Editing a minibinder against a Solirubrobacter Activator of Hsp90 ATPase-like protein

The starting design was a 67-residue minibinder, modelled with one strand running alongside a strand of its target and the face of its sheet resting on a target helix. That target was the Activator of Hsp90 ATPase-like protein from Solirubrobacter. Every structure and binding outcome here was computed, a plausible estimate rather than a measurement.

Target sequence: MPVVNRDVVLPCDRERAWELITEPAELEEWFGEAVEFEAAEDAPLRVRDGDQTREGVVEEVTEGERIVFRWGDSRVEWRLEDAVSGTRFLVTEHRYARDTVTWGPKLLALSAASALCLA

Starting binder sequence: MSELEELKRRALEKAREEDPDYAKLLDENEVDFEFESFPSPVDGGIALLAYIKAGGKERTVILILPP

Co-folded model of the target and the binder:
């Protein structure tokens, strides 16, 4: 089962980073379109990612720190860690299928969104 | 120094700045790189994502390469 690990340091504090990864309006800037998402255990999620609509469920939440969800054939963990110049956002994805979600473009967009908020 | 080697040097420099604890792994282990490039979101240049692996830990660094 392939595992993908990616991270990026966001130039913002943990509270702002948490907003960026949990509020649907913020998620629509980097994660996907038509976002339905709530950072709560067992909450359903739905997002349009390019040509695909992906549906899933949030499995675990530790406020300000960690979210685990399933979508499609993948289990995804998002974490926040303190960093010297901001907040590190980490993605770990365990997938069962051959489809590849490309986190690079999403992390690049997230980085840009976090910089605008600090301007 | 080749262009690729310069990009690796810049990626390592930024990784050390962003994570001083990871700098020890960079010093003590073999270092692997992968790169992806995308249009820069801030100018007309290129955003280069460097995926670094050392000591079993991975880090991503973004380099903005102006036009």

On the binder's third strand, Thr60 hydrogen-bonded to target Asp7. Binder Phe38, Pro41, Ala47 and Ile62 gathered around Leu108 of the target helix, while binder Asp19 formed a salt bridge with target Arg88.

The first step made the edit p.Asp19Lys, replacing that loop aspartate beside target Arg88. Benchmarked against the running best, then the starting design, the variant ranked far lower for predicted binding. It had no reliable placement on the target, plausibly because an attractive charge pair had become a repulsive one.

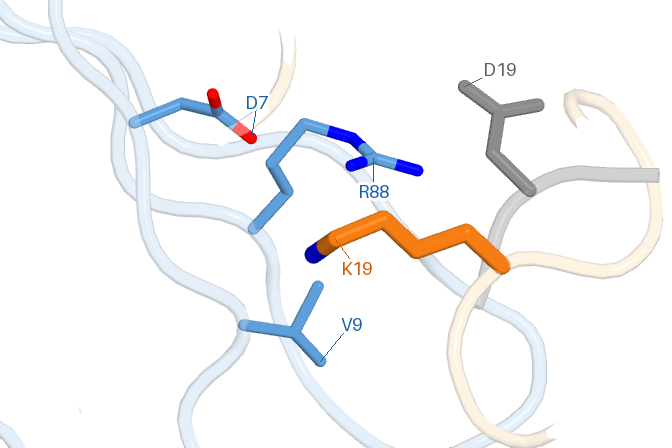
The p.Asp19Lys edit, with the old side chain gray, the new one orange, and target Asp7, Val9 and Arg88 blue. Only one of the repeated predictions is pictured each time, with dashes for its possible hydrogen bonds; the text counts only contacts that most of the models share.

Next came p.Glu58Asp on the third strand, where the glutamate only grazed target Asn5, Arg6 and Asp7. The prediction flagged this edit as probably tighter than the running best. Asp58 packed against target Asn5 and hydrogen-bonded to it, suggesting that a side chain one carbon shorter put the same charged group in a better place. The edit was carried forward.

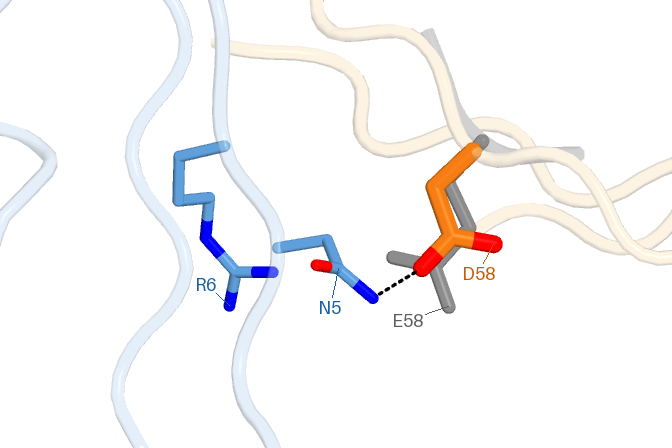
The p.Glu58Asp edit with target Asn5 and Arg6.

Step three, p.Asp58Glu/p.Thr60Lys, changed the third strand's hydrogen-bonding partners for target Asn5 and Asp7. The variant behaved in the model as a severely compromised binder, and its position was uncertain. Glutamate at 58 had allowed docking before, so suspicion fell on exchanging a compact, strand-favoring threonine for a long lysine, although both edits may have contributed.

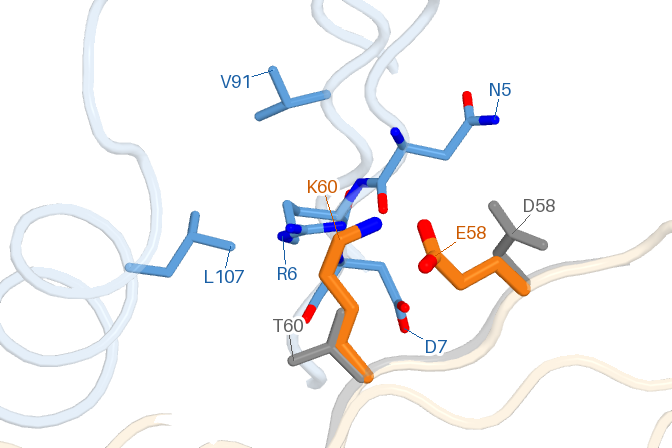
The p.Asp58Glu/p.Thr60Lys variant laid onto the earlier design's pose, with target Asn5, Arg6 and Asp7.

In p.Glu18Leu/p.Tyr51Arg, the old glutamate on the first helix touched target Val9 and made a backbone hydrogen bond to target Arg88, while the second-strand tyrosine lay against target Arg6. Compared with the running best, the computed binding outcome was a heavy loss. No dependable complex emerged. An arginine facing target Arg6 might have been repelled, but the edits were not tested separately.

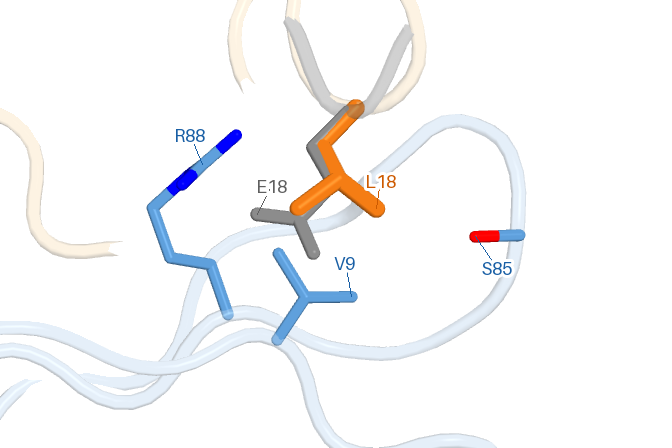
The p.Glu18Leu edit, with the variant laid onto the earlier design's pose, alongside target Val9, Ser85 and Arg88.

Consider step five, p.Asp19Leu/p.Glu36Lys, which replaced the partner of target Arg88 and a first-strand glutamate that skimmed target Thr102 and Gly104. It sharply worsened predicted binding and left the docking unresolved. Leucine's inability to form the salt bridge offered one explanation, with the charge reversal at 36 another possibility.

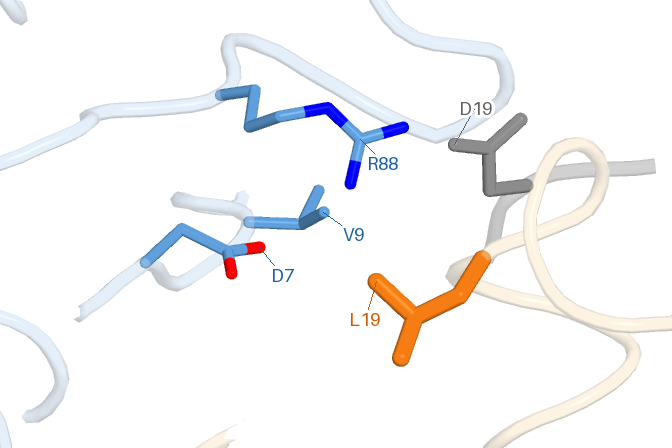
The p.Asp19Leu edit with target Asp7, Val9 and Arg88.

Step six was p.Asp58Asn/p.Arg59Lys, at third-strand neighbors that met target Asn5 and Arg88, respectively. Set against the running best, it ranked far lower for modelled binding. There was no trustworthy arrangement to inspect. Both swaps were conservative, yet one removed a charge and the other a flat guanidinium group, and either could have mattered.

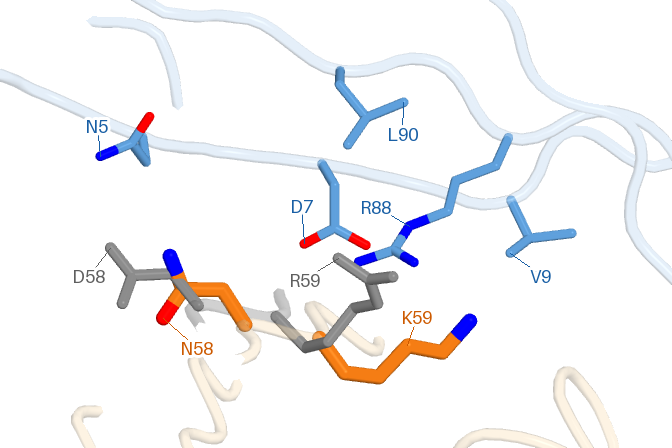
The p.Asp58Asn/p.Arg59Lys edits with target Asn5, Asp7 and Arg88.

Then p.Glu17Asp/p.Asp19Val altered a first-helix residue that brushed target Val84, together with the loop's link to target Arg88. It was flagged as probably much looser in the prediction, and could not be placed with any certainty. The missing carboxylate at 19 was again a likely cause, though aspartate at 17 might also have weakened the helix.

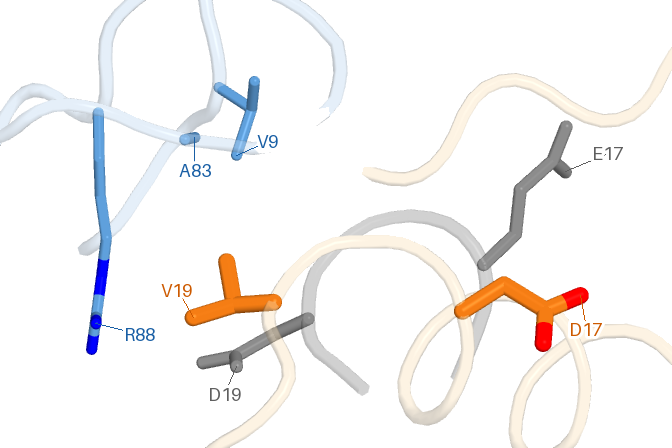
The p.Glu17Asp/p.Asp19Val edits with target Val9, Ala83 and Arg88.

On the second strand, p.Leu49Met/p.Tyr51Trp replaced residues resting on target Gly104 and Arg6, respectively. This variant behaved as a far poorer binder in the model, with no convincing docked position. The longer methionine or broader tryptophan may have crowded the interface, but there were no contacts to confirm that.

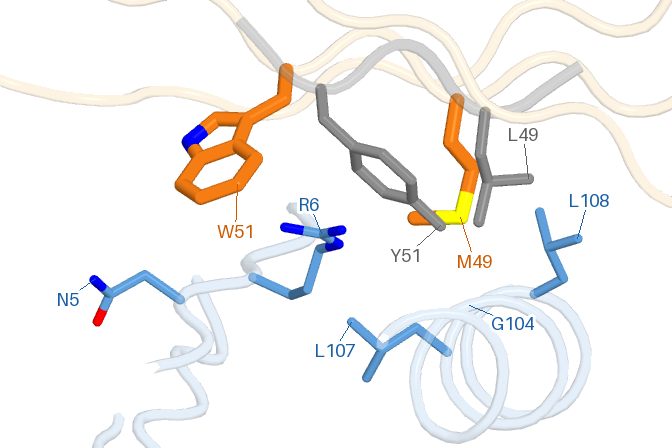
The p.Leu49Met/p.Tyr51Trp edits with target Arg6, Gly104 and Leu108.

Step nine was p.Phe38Trp/p.Leu65Phe. Phe38, on the first strand, covered target Gly104, Pro105 and Leu108, whereas Leu65, on the third, had no consistent target partner. Relative to the running best, the predicted binding outcome was a gain. Trp38 kept target Pro105 and Leu108 and reached Thr102 in place of Gly104, and binder Leu49 picked up target Leu108. Phe65 still had no regular contact. The wider ring at 38 seemed the more direct explanation, but an indirect effect from 65 remained possible. Both edits joined Asp58 in the running best.

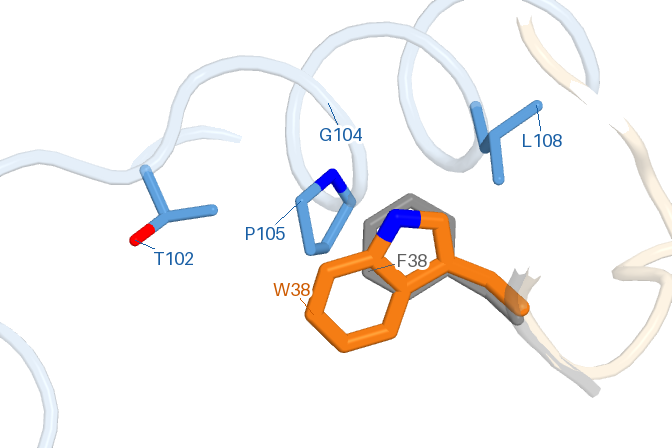
The p.Phe38Trp edit with target Thr102, Gly104, Pro105 and Leu108.

Take next p.Pro20Ile/p.Asp58Glu, which replaced a second-helix proline lying on target Val84 and the aspartate bonded to target Asn5. It greatly worsened expected binding. Ile20 made no lasting target contact, and Glu58 merely brushed target Asn5 and Asp7. Giving up two separate footholds probably accounted for the drop.

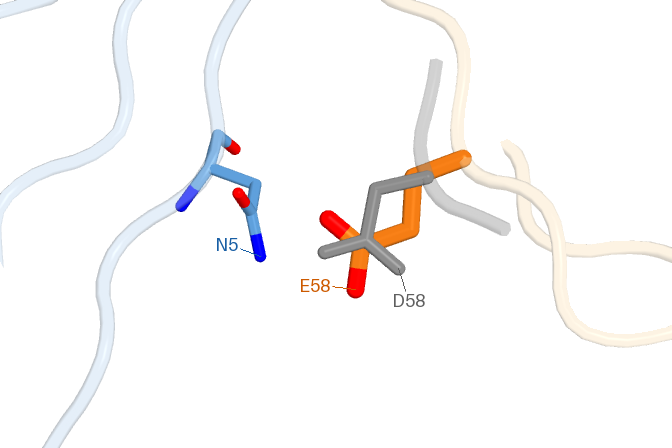
The p.Asp58Glu edit with target Asn5.

Step eleven, p.Glu17Met/p.Asp58Ser, changed the glutamate that grazed target Val84 and, again, the partner of target Asn5. Benchmarked against the running best, it ranked far lower for computed binding. Met17 remained marginal, and Ser58 lost target Asn5, only skimming Asp7. Binder Ile62 gained packing with target Val8, but binder Glu18 lost its backbone bond to target Arg88. Serine was perhaps too short to stand in for aspartate.

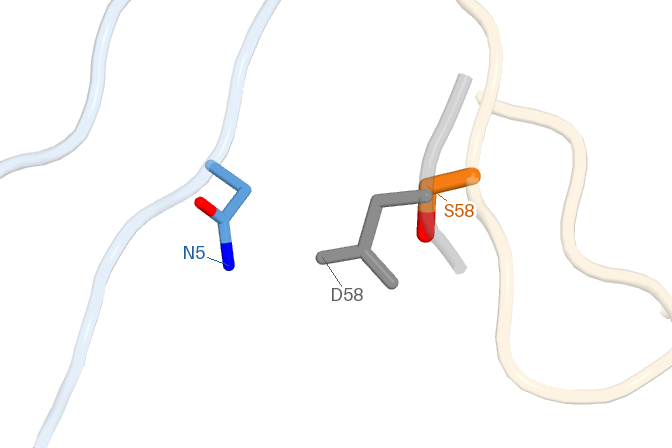
The p.Asp58Ser edit with target Asn5.

With p.Glu17Tyr/p.Asp19Trp, aromatic rings replaced the glutamate near target Val84 and the aspartate paired with target Arg88. The prediction flagged this pair as probably far looser than the running best. Tyr17 did settle on target Val84, and Trp19 on target Val9 and Arg88. Binder Glu18 traded its bond to target Arg88 for bonds to Val84 and Ser85, while binder Asp58 left target Asn5 for a backbone bond to Arg88. These additions apparently could not repay the lost salt bridge and disturbed hydrogen bonds.

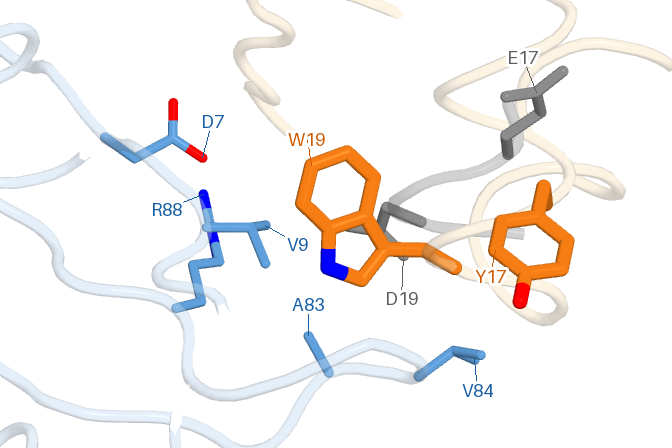
The p.Glu17Tyr/p.Asp19Trp edits with target Val9, Val84 and Arg88.

Step thirteen, p.Glu17Asp/p.Arg59Asn, shortened the glutamate near target Val84 and the arginine that lay against target Arg88 despite their shared charge. The variant behaved as a badly compromised binder in the prediction. Asp17 had no stable contact, and Asn59 scarcely reached target Asp7 and Arg88. Binder Glu18 and Asp58 also lost their bonds to target Arg88 and Asn5, respectively. The arginine's packing may have been worth more than relief from repulsion.

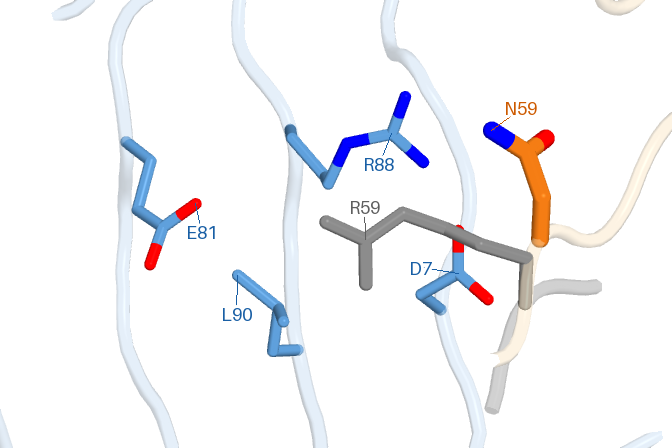
The p.Arg59Asn edit with target Asp7, Glu81, Arg88 and Leu90.

Along the third strand, p.Thr60Gln/p.Ile62Val replaced the threonine bonded to target Asp7 and the isoleucine touching target Leu108. Against the running best, the modelled binding outcome was a large loss, and no clear binding mode appeared. Glutamine might have upset the strand pairing, and the smaller valine might have left a gap.

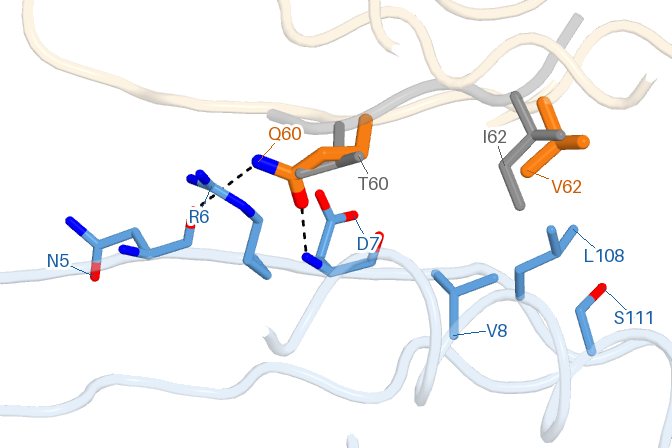
The p.Thr60Gln/p.Ile62Val edits with target Asp7, Val8 and Leu108.

Consider p.Glu36Gln/p.Leu49Ile, on the binder's sheet, where the glutamate grazed target Gly104 and the leucine met target Gly104 and Leu108. It made predicted binding much worse. Gln36 found no consistent partner, Ile49 kept only target Gly104, and binder Trp38 lost target Thr102. Isoleucine, branching closer to the backbone, may have fitted the target helix less well.

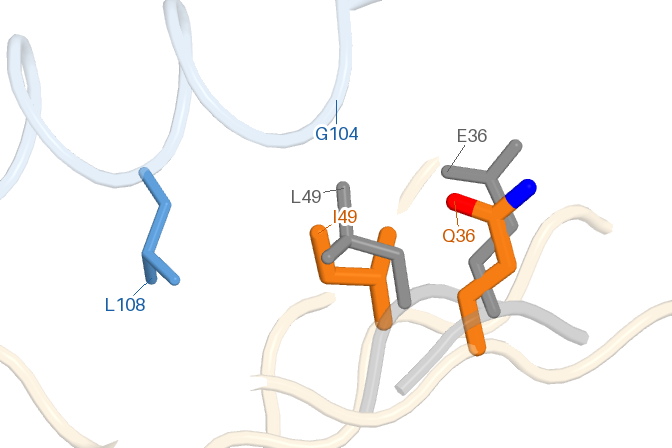
The p.Glu36Gln/p.Leu49Ile edits with target Gly104 and Leu108.

Step sixteen, p.Glu36Gln/p.Ile62Phe, changed that same glutamate near target Gly104, along with the isoleucine on target Leu108. Compared with the running best, it ranked higher for predicted binding. Phe62 spanned target Val8, Leu107, Leu108 and Ser111. Gln36 now hydrogen-bonded to the backbone of target Val101 and packed against Val101 and Pro105. Binder Leu49 exchanged target Leu108 for Pro105, binder Tyr51 gained target Gly104, and binder Trp38 lost target Thr102. The ring plausibly filled space between the target's strand and helix. Gln36 had made no such contacts in the previous step, so its role seemed to depend on its neighbors, and neither edit could take sole credit. Both were carried forward.

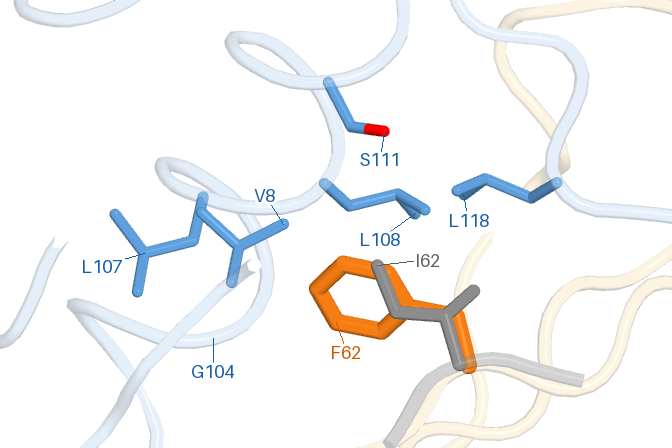
The p.Ile62Phe edit with target Val8, Leu107, Leu108 and Ser111.

Step seventeen, p.Arg59Tyr, replaced only the third-strand arginine lying against target Arg88. It was flagged as probably far looser than the running best in the model, with no credible placement. Removing a like charge had again failed to help. With the lysine and asparagine variants, this hinted that arginine's reach and shape mattered, though the contacts did not establish why.

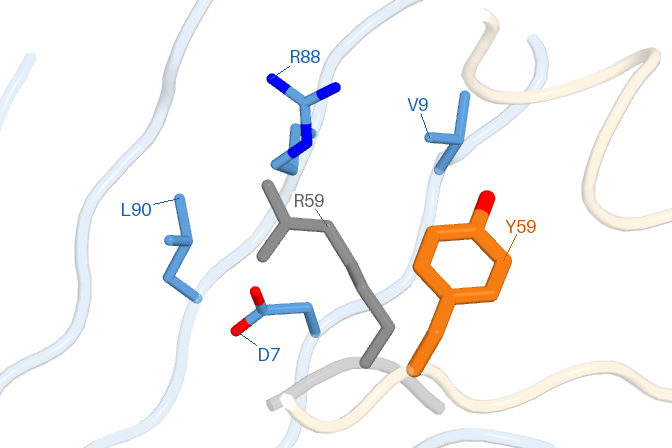
The p.Arg59Tyr edit with target Asp7, Val9, Arg88 and Leu90.

The best design overall came from step sixteen and carried p.Glu36Gln/p.Phe38Trp/p.Glu58Asp/p.Ile62Phe/p.Leu65Phe. It ranked far above the start for predicted binding, and its interface was modelled with confidence.

Final binder sequence: MSELEELKRRALEKAREEDPDYAKLLDENEVDFEFQSWPSPVDGGIALLAYIKAGGKDRTVFLIFPP

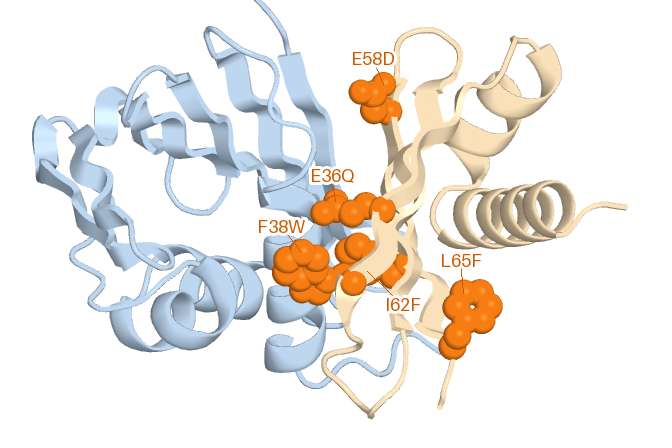
The whole final complex, with the target pale blue, the binder pale orange, and side chains that differ from the start as orange spheres.

The predictions favored a binder with precise polar contacts along the target's strands: Asp19 for the salt bridge to target Arg88, the short carboxylate of Asp58 at target Asn5, and Thr60 bonded to target Asp7. They also favored keeping binder Arg59, despite its positive neighbor. Toward the target helix, they favored large aromatics at binder positions 38 and 62 around target Leu108, with Gln36 reaching target Val101 and with Leu49 and Tyr51 retained, although these preferences all came from paired edits. What they suggested avoiding was removing the acid at 19, lengthening or neutralizing Asp58, replacing Arg59 or Thr60, and adding bulk at the expense of a well-placed polar contact.